The target is a replication protein from Metabacillus, or possibly one domain of it. Its binding site combines a strand near the N-terminus with a helical surface rich in aromatic side chains.

The target sequence: MAKFKMVNTGFWRDPVVQEMAWEEKYFYLYLLTNPHATTDGSYQVSIEQISQKTRLSIEEVQALISRFSEHYQLISYNYETCEINVKKQGAYLQD

The starting design, a 65-residue minibinder: MSDREIADAIVVAIKVLIDLVIDRARRRGRPPRLRITIIRRGGLLIIEITDEDDDEPEQIIFYDD

The two are predicted to dock like this:
């Protein structure tokens, strides 16, 4: 019952990731590898759950979601359904 | 992986994994006894965090094509 995620080193070589601050790299890796993450990149997670698991404030999580969706264009988040989509999940992950 | 990529991978992965392990220990109502293992072998970088009182280690493995 090993729980692991395999992440291609291309994650660290991606120019978009290289421009990220440390906290942003952490947030992105968390979104890709947390236990709720799926192989198609879509899953349900509330802002409150993300805040609790990352120990970031609600405001910090909202700012990161905005930055990742609007600036990096790597995710989308639906606040009504609490569904996140991580757009490049298949580029880095292998189960 | 360059030295900088390795350092970033270790720091970021440890943070992700520690949060998972600590959260699980907190739900069990006891402090964790953590062991961190970092291995570079055959093109892999393996980061593992284990709570010594828990049978389920958490791992992230970085791999090259």
């Amino acid at each position: 019952m090993a729980k692991f995620k395999m992440v291609n080193t291309g994650f660290w070589r991606d120019p978009v990731v290289q421009e990220m601050a440390w906290e942003e790299k952490y947030f992105y890796l968390y979104l890709l590898t947390n236990p709720h993450a799926t192989t198609d990149g879509s899953y349900q997670v509330s802002i409150e759950q993300i805040s609790q698991k990352t120990r970031l404030s609600i405001e910090e999580v909202q700012a990161l979601i905005s930055r990742f969706s609007e600036h990096y264009q790597l995710i989308s988040y639906n606040y009504e359904t609490c569904e996140i989509n991580v757009k490049k999940q298949g580029a880095y992950l292998q189960d | 992986m360059s030295d900088r990529e390795i350092a970033d991978a270790i720091v970021v992965a440890i943070k992700v994994l520690i949060d998972l392990v600590i959260d699980r220990a907190r739900r069990r109502g006891r402090p964790p006894r953590l062991r961190i293992t970092i291995i570079r072998r055959g093109g892999l970088l393996i980061i593992e965090i284990t709570d010594e009182d828990d049978d389920e280690p958490e791992q992230i493995i970085f791999y090259d094509d």

The binder's first helix lies against target W12, W22, Y26 and L29, while its third strand pairs with the target's backbone from K3 to T9. All structures and binding effects here are computed, so treat them as plausible guesses rather than measurements. Each round alters the best binder so far, called the reference.

What does D19N do to binding? Predicted binding is about the same, so the reference stays. On the binder's helix, D19 hydrogen-bonds to target Y26 and forms a salt bridge with R55. Asparagine hydrogen-bonds to both and to the target's K53 backbone, which may offset the lost charge.

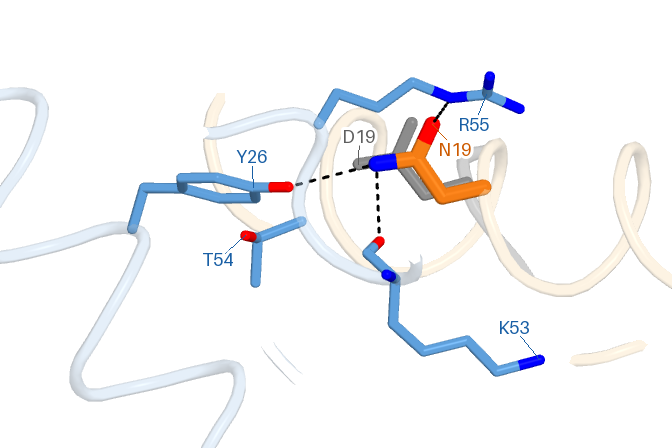
D19N beside target Y26, K53, T54 and R55, with the old side chain gray, the new one orange and target residues blue. Here and below, any dashes link polar atoms that lie close in one sampled model; the text counts only contacts that most of the models share.

Is M1W + V12L favourable or unfavourable? Unfavourable, by prediction, and the pair is dropped. At the binder's N-terminus, tryptophan keeps methionine's contact with target T9 but loses W12, as does binder E5. In the helix, leucine touches the same residues as valine. Either change could be responsible.

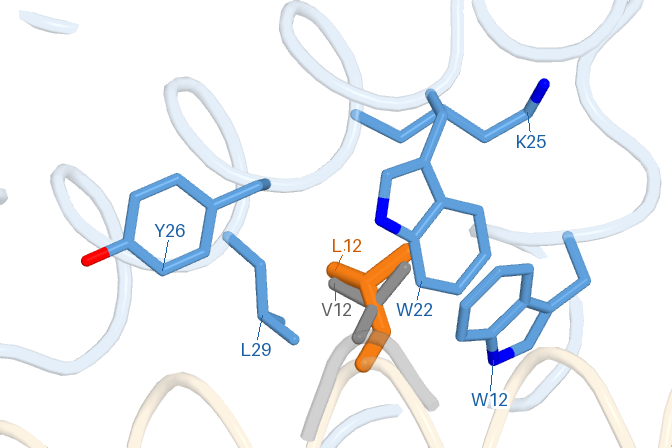
V12L among target W12, W22, K25, Y26 and L29.

Does E58L gain or lose affinity? It gains predicted affinity and becomes the reference. Both side chains at this third-strand position only graze target K3, so local contacts do not explain the result. Elsewhere, binder L20 picks up packing against target Y30 and N34.

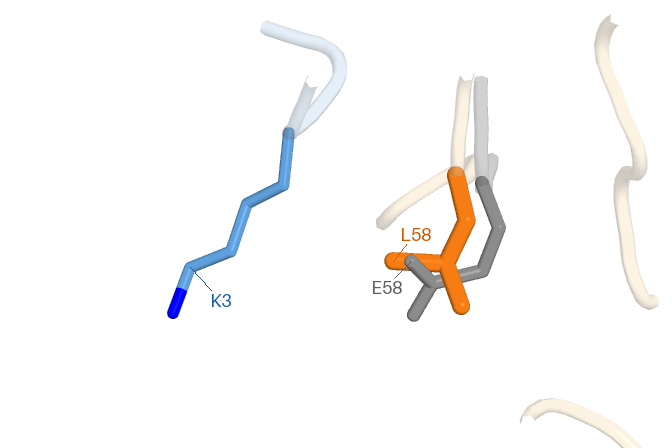
E58L near target K3.

How does V16I + R27P affect binding? Modelled binding is reduced, and neither change is kept. Isoleucine meets target Y26, L29 and Y30, as valine does. Proline removes a positive charge near target K53, but may also disturb the binder's helix. Binder L20 loses its new contacts, and I60 leaves target T33.

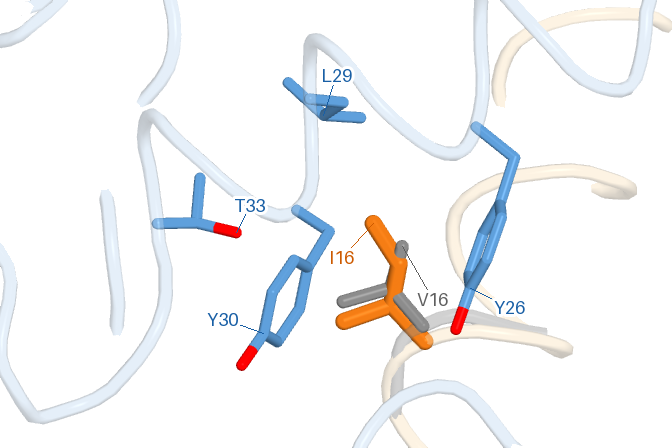
V16I beside target Y26, L29, Y30 and T33.

Does D23E + Y63T help or hurt? It is predicted to hurt badly, so the reference stands. Helix position 23 trades target K53 for Q52. On the strand, threonine preserves the backbone pairing but packs only against target M6, where tyrosine also covers V7, N8 and Q94. That smaller footprint may contribute to the loss.

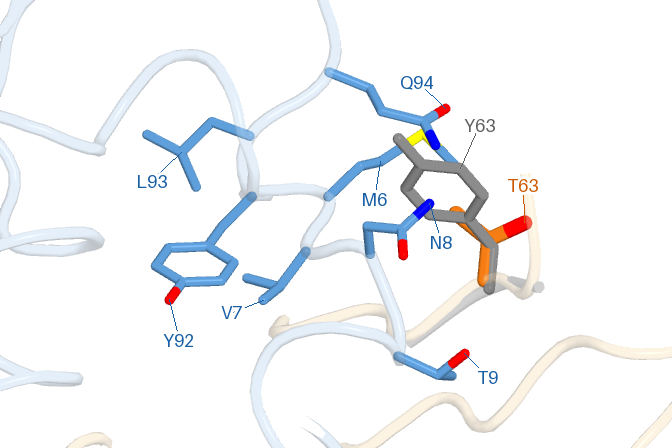
Y63T with target M6, V7, N8, T9 and Q94.

Does L20R raise or lower affinity? Computed affinity falls sharply, and the change is set aside. From the binder's helix, leucine rests against target Y30, N34 and P35. Arginine instead reaches target L56 and forms a salt bridge with E60, in a shifted pose that costs the helix contacts with target W12 and Y26. This reference apparently cannot accommodate the long, charged side chain in place.

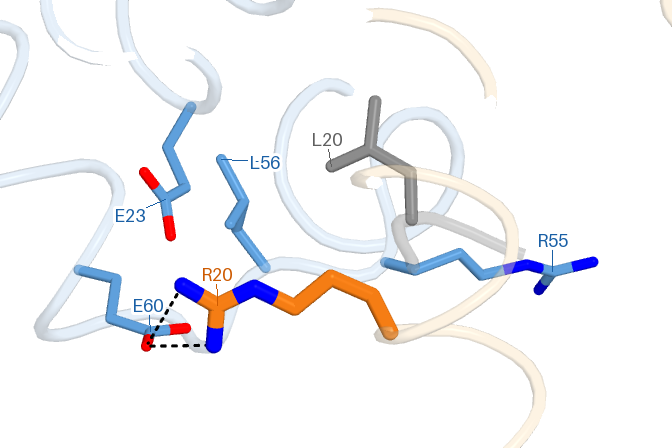
L20R with target E23, R55, L56 and E60, the old binder overlaid on the new pose.

What follows from A9Y + D23Y + F62L? Expected binding is greatly reduced, and all three are discarded. In the reference, helix residues A9 and D23 touch target W12 and K53 respectively, while strand residue F62 meets target V7 and W12. The variant has no reliable placement, so crowding by tyrosine or a gap left by leucine remains conjecture.

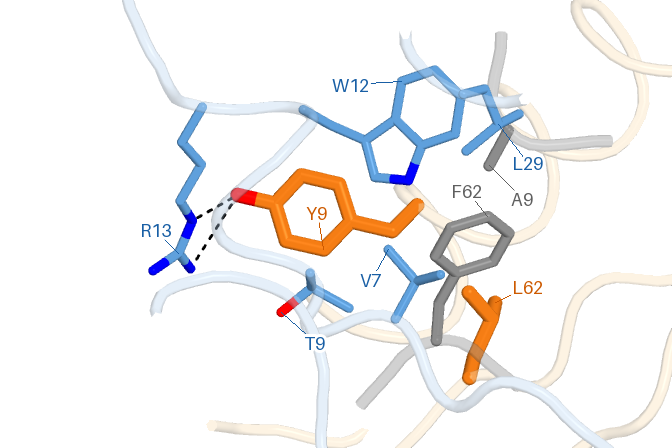
F62L and A9Y with target V7, T9, W12, R13 and L29.

Is E5P + D19F favourable for binding? The prediction is favourable, and both helix changes join the reference. Proline keeps the contact with target W12 and adds Q18. Phenylalanine gives up a hydrogen bond to target Y26 to lie against R55, whose long, flat-ended side chain can suit an aromatic ring. Binder I6 and A9 also gain packing, and neither change can claim sole credit.

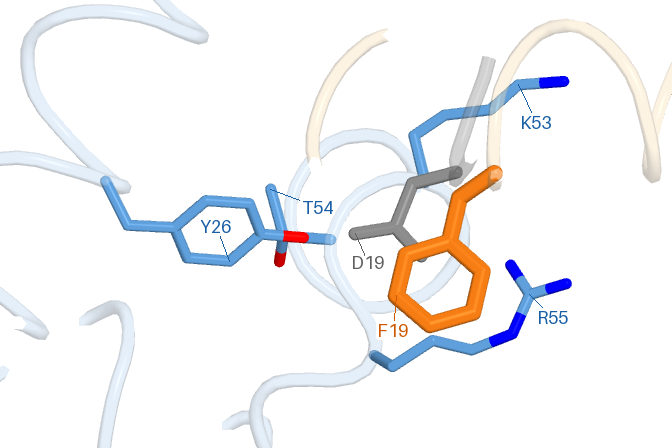
D19F beside target Y26, K53, T54 and R55.

Does P5Y + A13F + I60Q gain or lose affinity? It loses a great deal of predicted affinity and is dropped. Beforehand, binder P5 touches target W12 and Q18, A13 just brushes target L29, and I60 rests on target T33. Two bulky rings on the helix and a polar group on the strand may spoil the fit, but there is no dependable pose to check.

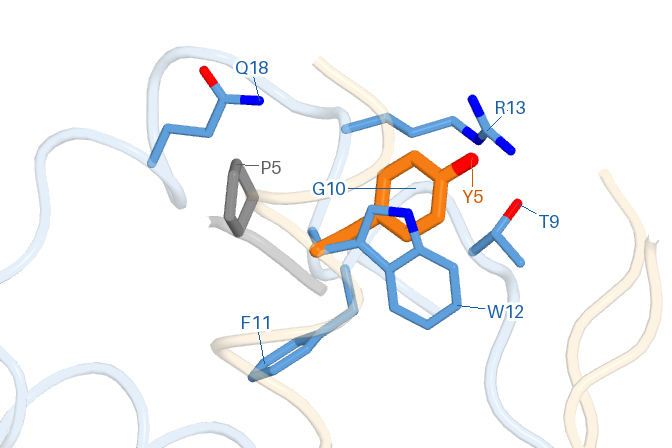
P5Y near target W12, R13 and Q18, the variant overlaid on the earlier pose.

What does F62Y + Y63E mean for binding? Modelled binding is far weaker, leaving the reference unchanged. Binder F62 sits among target V7, F11, W12 and L29, while Y63 covers target M6, V7 and N8. A buried hydroxyl or a charge replacing a ring could each be costly, though the variant cannot be placed with confidence.

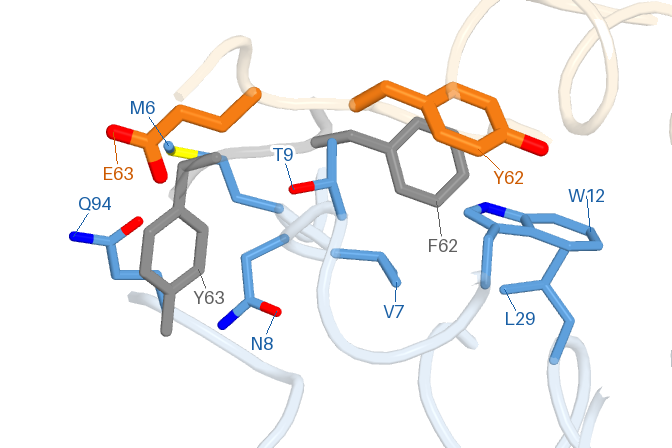
F62Y and Y63E with target M6, V7, N8, W12 and L29.

Is V12I + V16I + I49V helpful or harmful? Helpful, as computed, and all three carry forward. The isoleucines keep the valines' partners across target W22, K25, Y26, L29 and Y30, perhaps filling that surface more snugly. Binder F19 gains target T54, while V11 loses target W22. Position 49, on the binder's second strand, has no lasting target contact either way but could act through the fold.

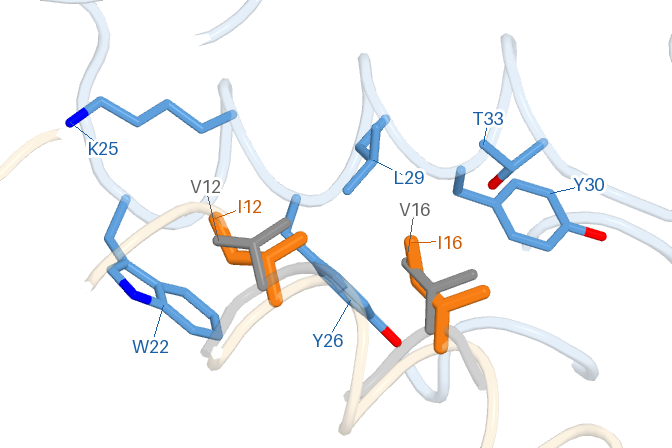
V12I and V16I against target W22, K25, Y26, L29 and Y30.

Which way does P5Q + L20R move affinity? Predicted affinity rises, making this the reference. Glutamine loses proline's contact with target Q18 but keeps W12 and hydrogen-bonds to its backbone. Arginine exchanges leucine's packing on target P35 for hydrogen bonds to the side chain and backbone of T33. Given its poor showing alone, L20R seems to depend on context, whether P5Q or the changes adopted in between.

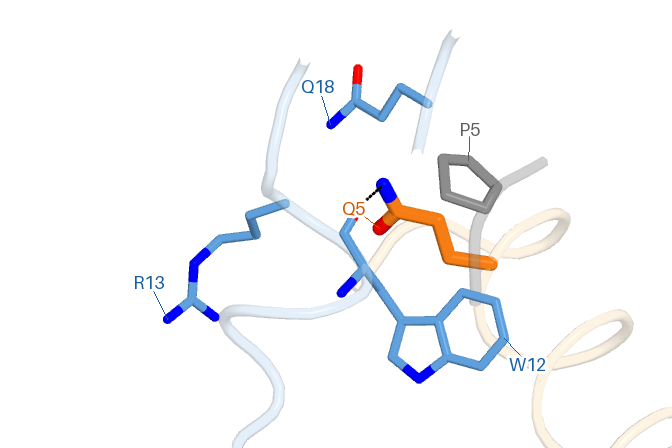
P5Q beside target W12, R13 and Q18.

How does binding respond to M1F + I16E? It is predicted to drop steeply, and the pair is rejected. Binder M1 touches target T9 and W12, and I16 touches target Y26, L29 and Y30, but neither replacement holds a steady contact. The pose moves and binder R20 lets go of target T33. A charge facing that hydrophobic patch is a plausible cause, though it is not tested alone.

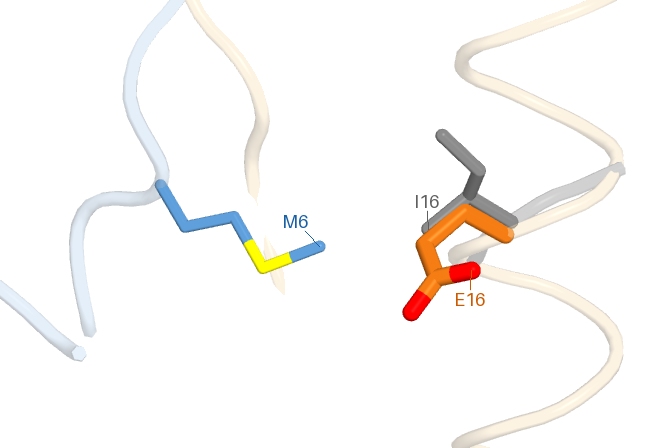
I16E with target M6, the old binder overlaid on the new pose.

Is A9S + Y63W favourable or unfavourable? Strongly unfavourable in the prediction, so neither stays. Serine adds a hydrogen bond to target W12, and tryptophan retains tyrosine's packing partners and strand pairing. Those contacts hardly explain so large a loss, though binder M1 and Q5 lose interactions with target W12, and F62 separates from target L29.

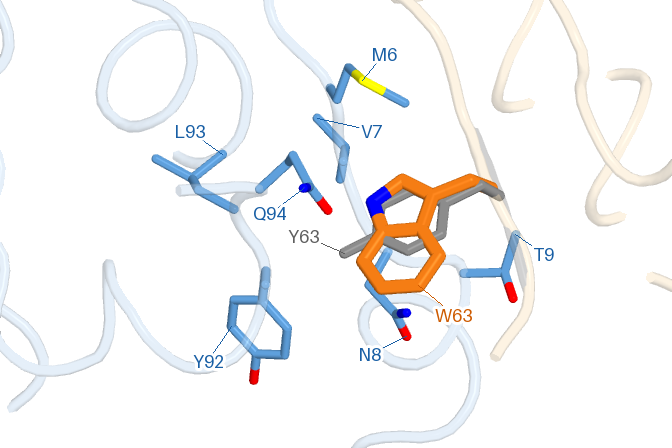
Y63W with target M6, V7, N8, T9 and Q94.

Does L58E + F62W gain or lose affinity? Neither, as modelled, and the reference holds. Glutamate loosens the binder strand's contact with target K3. Tryptophan keeps target V7, W12 and L29 and adds T9 and F11. Since L58E undoes an earlier improvement, the two effects might cancel.

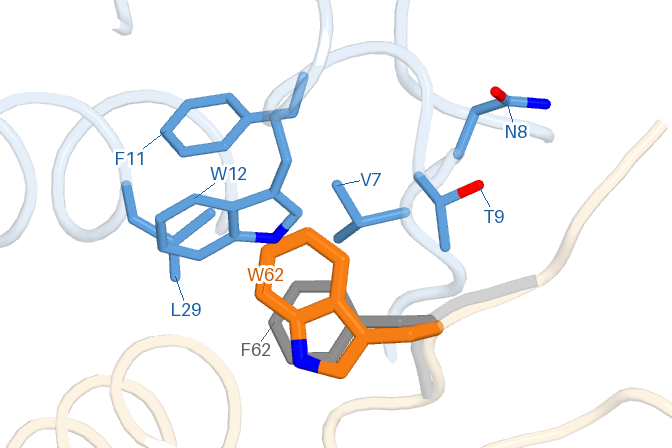
F62W among target V7, T9, F11, W12 and L29.

What is the consequence of V11I + F62P? Computed binding is much reduced, and the variant is discarded. In the reference, helix residue V11 touches target W22, and F62 spans target V7, W12 and L29. No trustworthy pose emerges afterwards. Proline removes both the ring and a backbone NH and fits strands poorly, making it the likelier culprit.

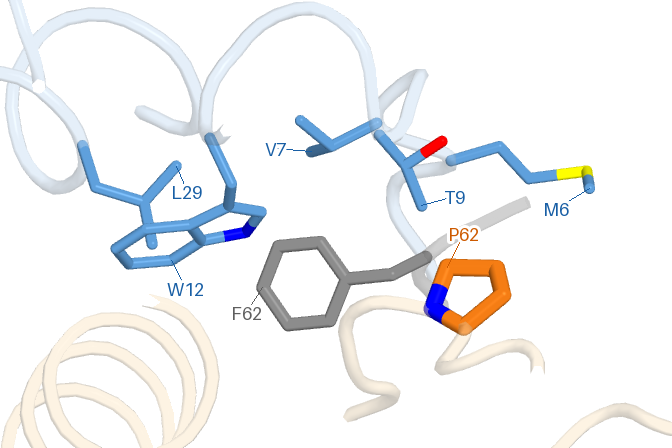
F62P near target V7, W12 and L29, the variant overlaid on the earlier pose.

The best design overall carries E5Q + V12I + V16I + D19F + L20R + I49V + E58L. It is predicted to bind far better than the start, with a confidently modelled interface.

Its sequence: MSDRQIADAIVIAIKILIFRVIDRARRRGRPPRLRITIIRRGGLLIIEVTDEDDDEPLQIIFYDD

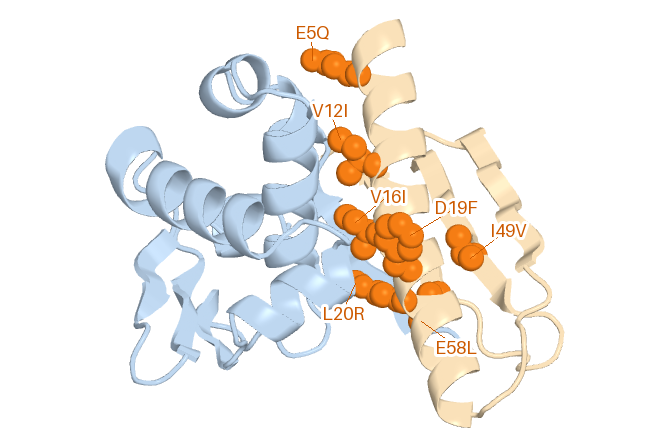
The final complex, with the target pale blue, the binder pale orange and side chains that differ from the start as orange spheres.

So what does this target want? The predictions favour a binder strand that pairs with the target's backbone through positions 59, 61 and 63, with phenylalanine (or perhaps tryptophan) at 62 and tyrosine at 63. Leucine is preferred to glutamate at 58, the only gain traced to a single change.

On the binder's helix, they favour isoleucines at 12 and 16 against the patch around target Y26 and L29, with a small alanine at 9 beside target W12. Around that core, the best combination has an aromatic ring at 19 against target R55, and hydrogen-bond donors at 5 and 20 for target W12 and T33, although arginine at 20 works only in a suitable setting.

The predictions argue against charge at binder position 16, bulky rings at 9 or 13, leucine, tyrosine or proline at 62, and threonine, glutamate or tryptophan at 63. These warnings all come from combined changes, so each marks a suspect rather than an established cause.